Nanobody mutants against a DUF2799 domain-containing protein

The target was a DUF2799 domain-containing protein from Pseudomonadota.

Target sequence: MNIWRCLQLILMVSVLSACSAMSDKECLQADWSTVGQLDAEQGRVSATRLEKYYRSCADVSVVPDKTQYEQGYQQGLQQFCTQSKGYYFGLHGGQYKGTCHTPATDEASFMSGYQPATERYKLERRVDELERLIAKEQTRFLHRRPLRVNSAEHAARDALQTHEHYQALFWLRMERQDVLQALRQWETTHQTLMDAIHGQPQ

Starting nanobody, numbered sequentially rather than by an antibody scheme: QVQLQESGGGLVQAGGSLRLSCTTSGFTNSNYSVSWFRQAPGEEREFVGRIIADLDVKRYADSVKGRFTISRDNAKNTFYLQMNSLKTEDTAVYYCAAFDNGTIPAYWGQGTQVTVSS

This is the structural model for those sequences.
Amino acid sequence: MNIWRCLQLILMVSVLSACSAMSDKECLQADWSTVGQLDAEQGRVSATRLEKYYRSCADVSVVPDKTQYEQGYQQGLQQFCTQSKGYYFGLHGGQYKGTCHTPATDEASFMSGYQPATERYKLERRVDELERLIAKEQTRFLHRRPLRVNSAEHAARDALQTHEHYQALFWLRMERQDVLQALRQWETTHQTLMDAIHGQPQ
Amino acid sequence: QVQLQESGGGLVQAGGSLRLSCTTSGFTNSNYSVSWFRQAPGEEREFVGRIIADLDVKRYADSVKGRFTISRDNAKNTFYLQMNSLKTEDTAVYYCAAFDNGTIPAYWGQGTQVTVSS
Repeated sequence: MNIWRCLQLILMVSVLSACSAMSDKECLQADWSTVGQLDAEQGRVSATRLEKYYRSCADVSVVPDKTQYEQGYQQGLQQFCTQSKGYYFGLHGGQYKGTCHTPATDEASFMSGYQPATERYKLERRVDELERLIAKEQTRFLHRRPLRVNSAEHAARDALQTHEHYQALFWLRMERQDVLQALRQWETTHQTLMDAIHGQPQ
Repeated sequence: QVQLQESGGGLVQAGGSLRLSCTTSGFTNSNYSVSWFRQAPGEEREFVGRIIADLDVKRYADSVKGRFTISRDNAKNTFYLQMNSLKTEDTAVYYCAAFDNGTIPAYWGQGTQVTVSS
């Protein structure tokens, strides 16, 4: 099912996520070992993905090759369950589903990269949010209807609006500075991790 | 309605310790900051410290660094100000305030009195 038909189904049945996991062409051309490997490398749970493939490929009478899928999936776990992959997965906001918790994989190594990276990701997202909120407040104040000052009441109300504006910016900017400082501290604290990820000897 | 309530104030000797609590309720999200302020008689309200919720990012005024610590209950909307090595200069009404994604005005508690005797 293509993207346009997914959009149409959403409009008709808003509570259903009707997007197919694979198109009919992808089902007919699938290398199930490669599909399994890519799913593992993206941190996806094999049982959940296989269920979707069984369902989406039924339209063209394709049954996923479970044996090839699982073989590829195990190979992909060896690539995914590393410190470096855990780091980049967490840095891009990946949500870990526990797929490295197996006898054949090293979950501790993955988590040693993943946990610091998720901390950094949260800090970076908070900076972006604060920058957006600062810009929003600046735009809101610029486009406010200025009061014509023709009474003491109007002057007091205009002064209050101006005071509230600069107080909001003060709070937002202070929080942004604190988060930026936390990012600098994060870099100092995790220099050994960063050297390991980038292959730089210290 | 968002509400904050301070507790744990009292009388303590210089060099002693005290822990204040700030219980928050009515927030619709967990993405807010909690700040502690204090106000001595005849003085303006002074920033003490801040924690940004869910990031565990903390900042302290220079006058309290190394003596005061802000923490959060893991499962609760309760924040603590641990005050150690108290000085008579720390005598004030202590307030907690919350700032929610740029919401104006900030929400304030009613304050709790801390008195440090020599």

All structures were computed, so every effect on binding is a prediction and not a measurement.

The first mutant carried V57→K in CDR2, and the predicted effect was strongly negative. V57 had rested against the target's D178 and A182, whereas the lysine mutant could not be placed reliably on the target. Although a lysine might have paired with that aspartate, the result suggested that the spot suited a compact nonpolar side chain better than a long, charged one.

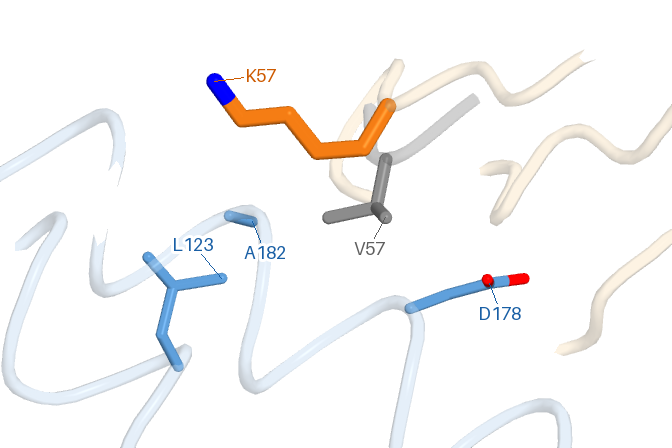
V57→K, with the old side chain in gray, the new one in orange, and target residues L123, D178 and A182 in blue. Only one of the repeated predictions is pictured each time, with dashes for its possible hydrogen bonds; the text goes by what most predictions agree on, which may be fewer bonds.

S33→A in CDR1 and R59→L in CDR2 together gave a large predicted loss. S33 had hydrogen-bonded to target E175, while R59 had formed a salt bridge with target D178 and a hydrogen bond with target Q181. Neither replacement could make such bonds, but with two mutations and no dependable structure, the loss could not be assigned to either.

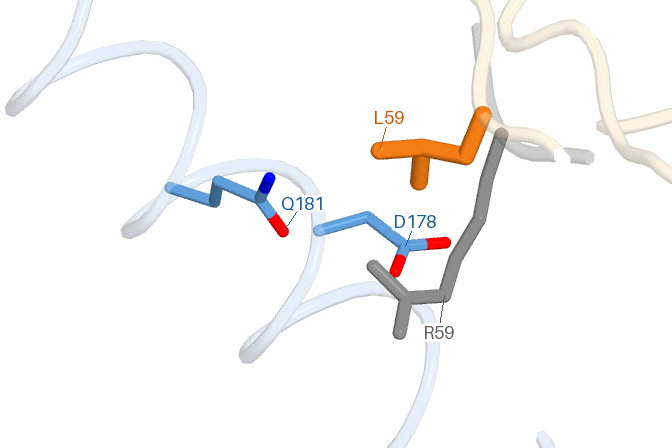
R59→L beside target residues D178 and Q181.

With L55→R in CDR2, the nanobody was far less likely to bind, by the model. L55 had lain against the target's K122, L123 and R126, and the mutant had no well-defined binding mode. Lysine and arginine have hydrocarbon stems that a leucine can cover, whereas another arginine probably brought repulsion and crowding. The starting design remained the current lead.

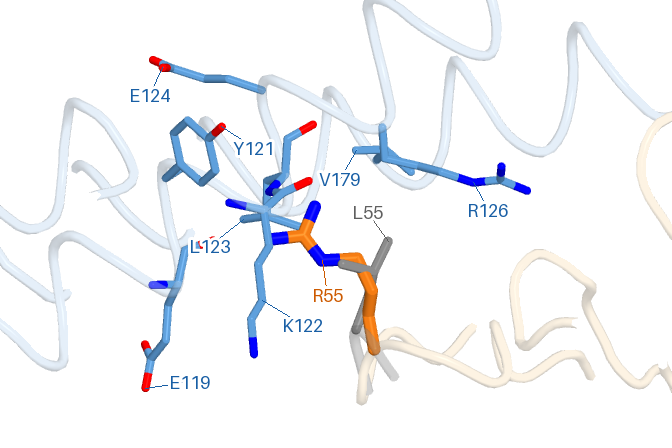
L55→R laid onto the earlier design's pose, with target residues including K122, L123 and R126.

N101→L in CDR3 was predicted to be beneficial. The asparagine had hydrogen-bonded to target R126 and touched target L133. Leucine gave up the bond but kept the L133 contact, plausibly a better match between two nonpolar side chains. Elsewhere, binder D54 gained a salt bridge with target R126, and binder A97 and W108 came against target W171. This mutant became the current lead.

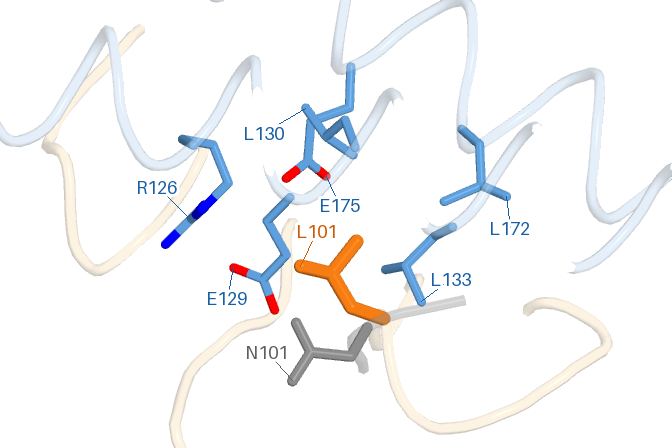
N101→L with target residues including R126, L130, L133 and L172.

The next mutant combined S35→I in CDR1, L55→E in CDR2, and F99→G and the reversion L101→N in CDR3. Predicted binding was much weaker, and no trustworthy complex emerged. In the current lead, S35 and F99 had both met target W171, F99 had also reached target L172, and L101 had touched target L133. Removing the aromatic ring, charging position 55 and undoing the earlier gain were all plausible costs.

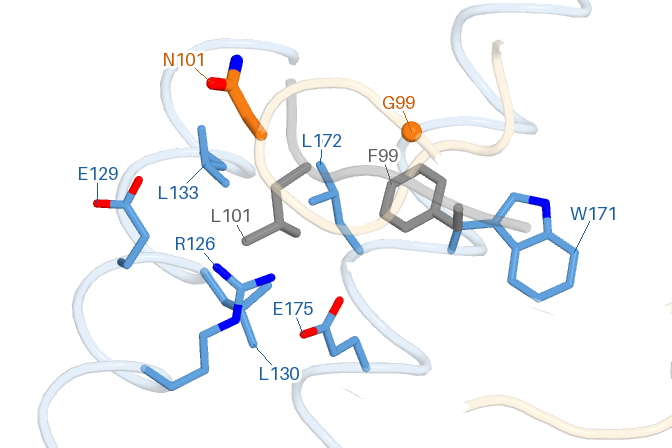
L101→N and F99→G with target residues including R126, L133, W171 and L172.

N31→R in CDR1 with P105→D in CDR3 produced a predicted gain. N31 had only grazed target R126, while R31 formed a salt bridge with target E129 despite lying near the positive charge of R126. Position 105 had no persistent contact before or after. Binder I104 picked up target L172, while binder S33 and S35 lost their contacts with target E175 and W171, respectively. The new salt bridge was a likely contributor, though it was not tested alone. Both mutations were carried forward.

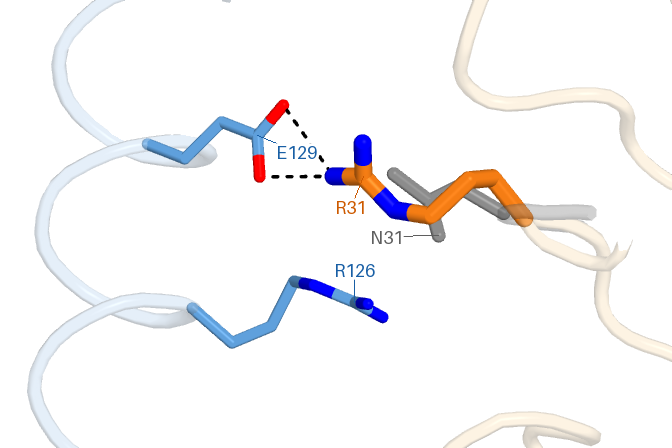
N31→R beside target residues R126 and E129.

R50→Y, D54→Q and R59→N in CDR2, together with A106→M in CDR3, were predicted to be highly deleterious. R50 had touched target M174 and formed a salt bridge with target D178, and D54 had paired with target R126. R59 had contacted the target's D178 and Q181, and A106 its W171. The mutant's position on the target was uncertain. Losing the charges behind both salt bridges offered a reasonable explanation, but the individual effects were unresolved.

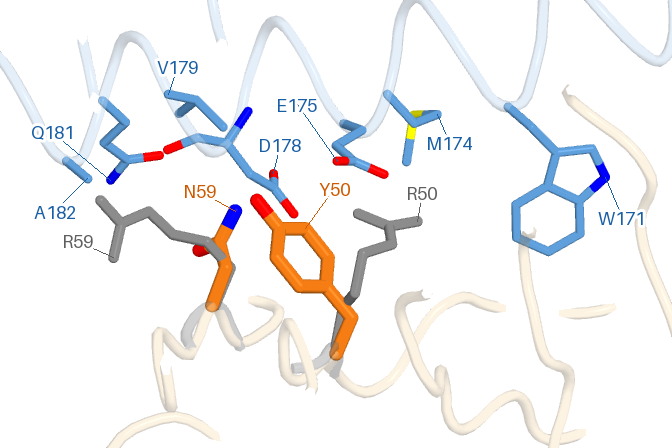
R50→Y and R59→N laid onto the earlier design's pose, with target residues including M174, D178 and Q181.

For I104→L in CDR3, the predicted effect was neutral. Isoleucine had contacted target A168 and L172, and leucine retained only L172. The position appeared to tolerate a differently branched nonpolar side chain of the same size. The current lead kept I104.

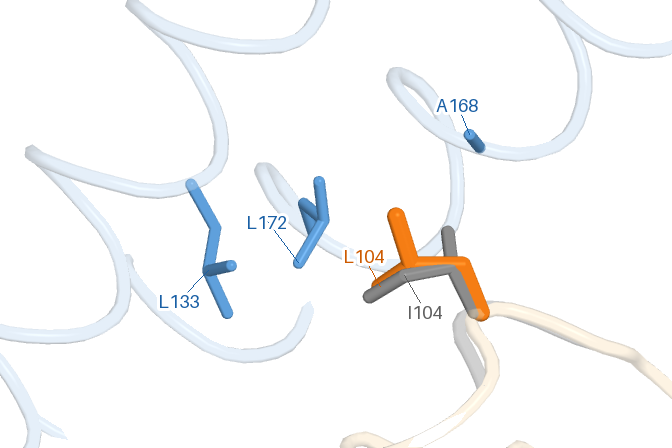
I104→L with target residues L133, A168 and L172.

A mutant bearing R31→E and S35→E in CDR1, L55→F in CDR2 and F99→W in CDR3 showed a large predicted loss. It could not be modeled convincingly on the target, so only the old contacts offered clues. Glutamate at 31 would have faced the like charge of target E129, and glutamate at 35 would have put a charge beside target W171. The larger rings at 55 and 99 might have crowded the target around K122 and W171, respectively.

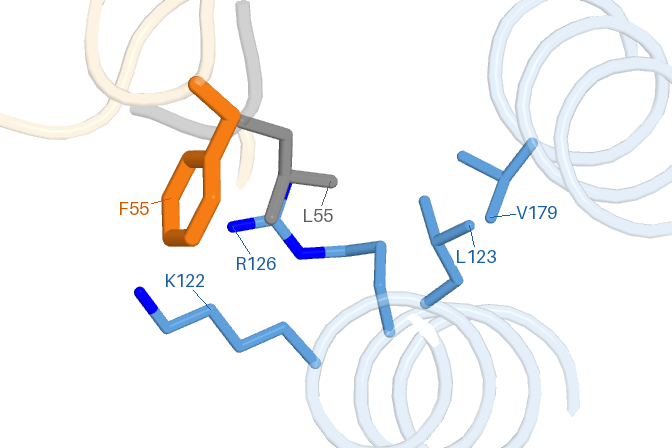
L55→F laid onto the earlier design's pose, with target residues K122, L123, R126 and V179.

V57→I and K58→L in CDR2, combined with G102→D and A106→D in CDR3, left predicted binding about the same. I57 reached target D178 and V179 as well as A182, and D106 added hydrogen bonds to target Q167 and W171. Positions 58 and 102 made no lasting contact. Binder S35 regained target W171, but binder L55 lost target K122 and binder I104 lost target L172. These changes may have offset one another, and the mutant was not kept.

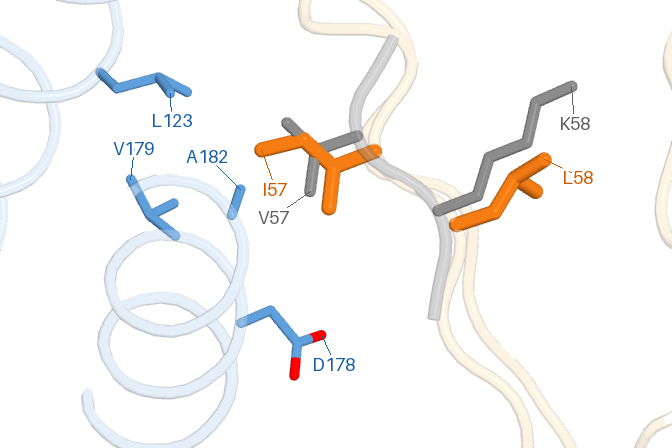
V57→I and K58→L with target residues L123, D178, V179 and A182.

S30→D in CDR1, with A53→V, K58→L and R59→S in CDR2, made the nanobody more likely to bind, by the model. Only position 59 consistently touched the target. Arginine there had leaned on target D178 and hydrogen-bonded to target Q181, whereas serine hydrogen-bonded to D178. Binder S33 recovered its bond to target E175, binder S35 returned to target W171, and binder F99 extended to E175. The smaller residue at 59 may have let this face settle more closely, although indirect effects of the other mutations were also possible. All four entered the current lead.

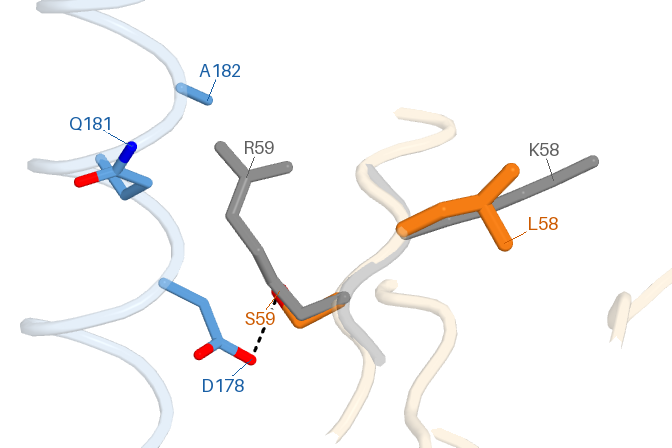
R59→S and K58→L with target residues D178, Q181 and A182.

L55→N in CDR2 had a strongly negative predicted effect. The leucine had covered parts of target K122 and R126, and with asparagine no reliable arrangement of the complex was found. Asparagine is uncharged and no larger than leucine, so repulsion and crowding could not account for every loss here. A need for nonpolar surface fitted both this result and that of L55→R.

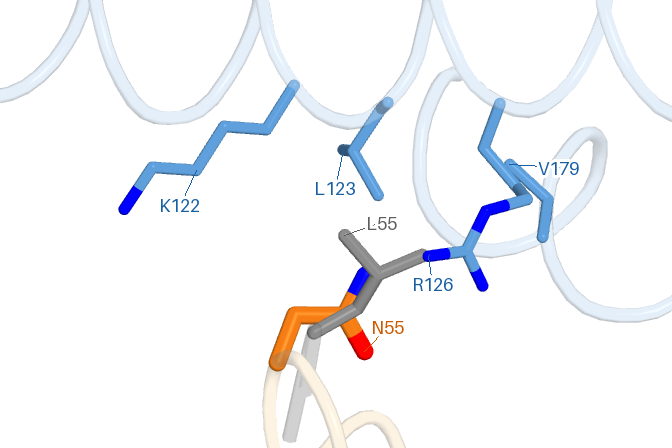
L55→N laid onto the earlier design's pose, with target residues K122, L123, R126 and V179.

After R31→K in CDR1 and S59→Y in CDR2, predicted binding was weaker. K31 preserved the salt bridge to target E129 but lay against the like-charged target R126. Y59 rested on target D178 and Q181 without the serine's hydrogen bond, and binder S33 and F99 both lost target E175. Either a less favorable placement of the charge or the bulk of tyrosine could have been responsible.

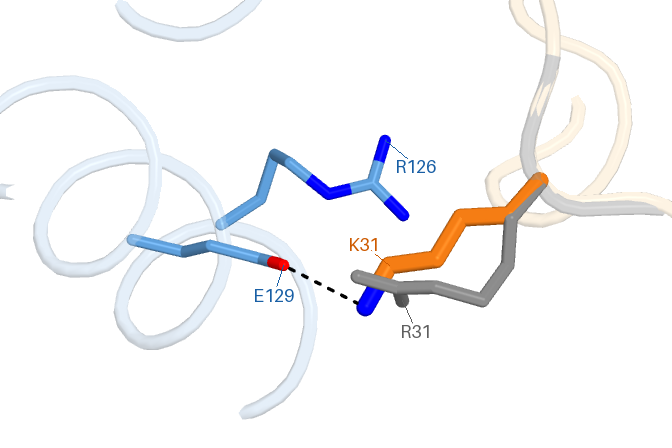
R31→K beside target residues R126 and E129.

Pairing L55→Q in CDR2 with A97→I in CDR3 was predicted to be severely deleterious. L55 had contacted target K122 and R126, and A97 had sat against target W171. The mutant's own contacts could not be established. A loss with another polar residue at 55 agreed with the earlier results, although isoleucine at 97 might also have been too large for its space.

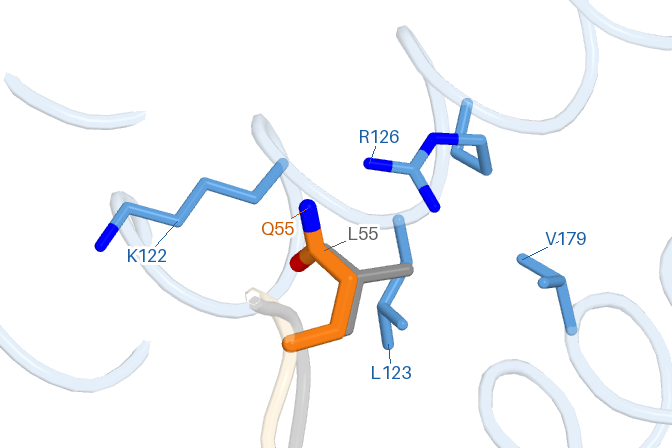
L55→Q laid onto the earlier design's pose, with target residues K122, L123, R126 and V179.

A106→H in CDR3 was predicted to be neutral. Histidine kept the alanine's contact with target W171 and added target Q167. Meanwhile, binder S33 and F99 lost target E175, and binder S35 lost W171. The larger side chain seemed to fit at the expense of contacts nearby, and the current lead was unchanged.

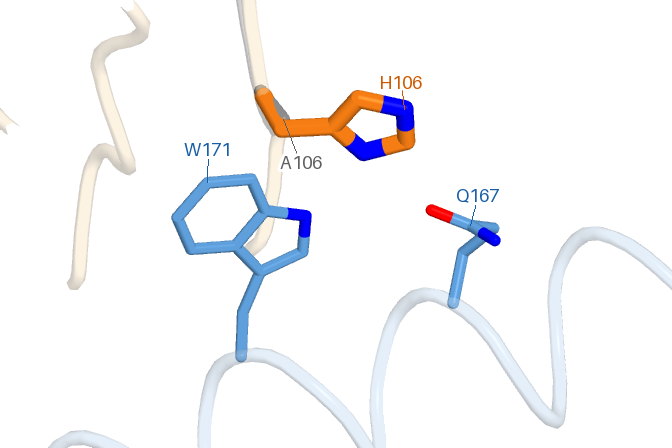
A106→H beside target residues Q167 and W171.

R31→E in CDR1 with F99→I in CDR3 brought a large predicted loss. E31 had no sustained contact with the target, so the salt bridge to target E129 was gone. I99 still touched target W171 but no longer reached target L172 or E175 as phenylalanine had. The charge reversal and the loss of the broad ring could each have mattered, and this mutant did not separate them.

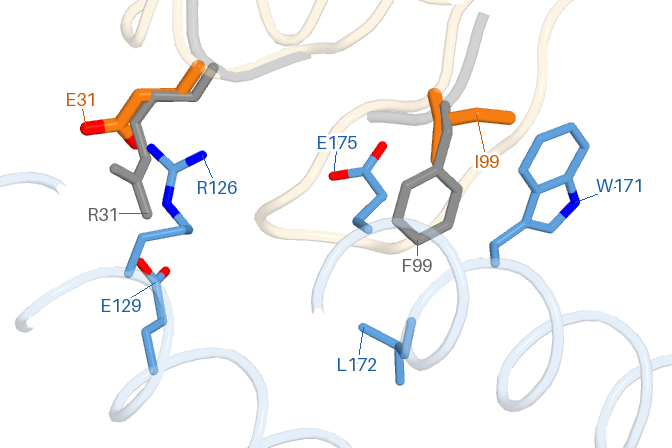
F99→I and R31→E with target residues R126, E129, W171, L172 and E175.

A106→D in CDR3, this time alone, made no appreciable difference to predicted binding. Where alanine had simply touched target W171, aspartate lay against both target Q167 and W171 and hydrogen-bonded to each. The cost of stripping water from a charged group may have canceled the value of those bonds. The mutation was not kept.

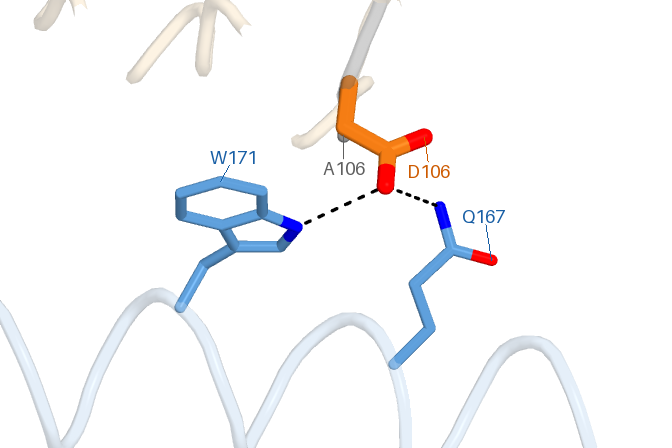
A106→D beside target residues Q167 and W171.

The best design overall carried S30→D, N31→R, A53→V, K58→L, R59→S, N101→L and P105→D. By the model, it was far more likely to bind than the starting nanobody, and its interface was predicted with confidence.

Final sequence: QVQLQESGGGLVQAGGSLRLSCTTSGFTNDRYSVSWFRQAPGEEREFVGRIIVDLDVLSYADSVKGRFTISRDNAKNTFYLQMNSLKTEDTAVYYCAAFDLGTIDAYWGQGTQVTVSS

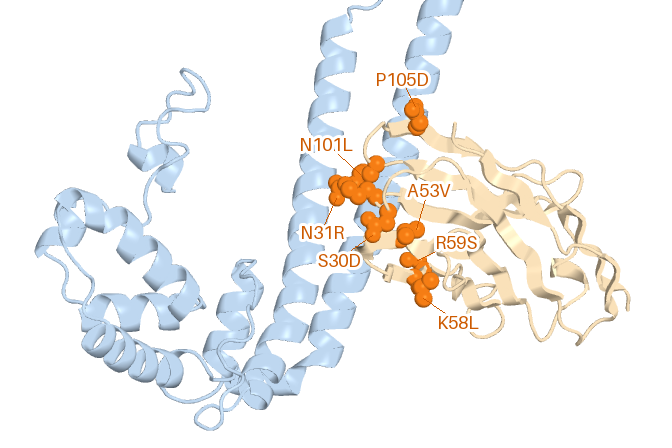
The whole final complex, with the target in pale blue, the binder in pale orange, and side chains that differ from the start as orange spheres.

The predictions favored a binder that covered this helical target surface with nonpolar side chains and matched its charges nearby. Target W171 was surrounded by binder S35, F37, A97, F99, A106 and W108. Phenylalanine appeared to suit position 99, although its replacements were only tried alongside other mutations. Single mutations gave the clearest preferences: leucine at 55 against target K122 and R126, leucine over asparagine at 101 beside target L133, and valine over lysine at 57 near target A182. Isoleucine at 57 was tolerated in a combined mutant, and either isoleucine or leucine served at 104.

Among polar contacts, the favored design paired binder R31 with target E129, binder D54 with target R126, and binder R50 with target D178. Its small serines at 33 and 59 hydrogen-bonded to target E175 and D178, respectively. None of these pairs was tested in isolation, and the contacts did not explain any contribution from binder positions 30, 53, 58 or 105.

The predictions argued most clearly against polar or charged residues at 55 and lysine at 57. On the less direct evidence of combined mutants, they also disfavored an acidic residue at 31, loss of the charges at 50 and 54, and removal of the ring at 99. Extra contacts from histidine or aspartate at 106 brought no predicted gain.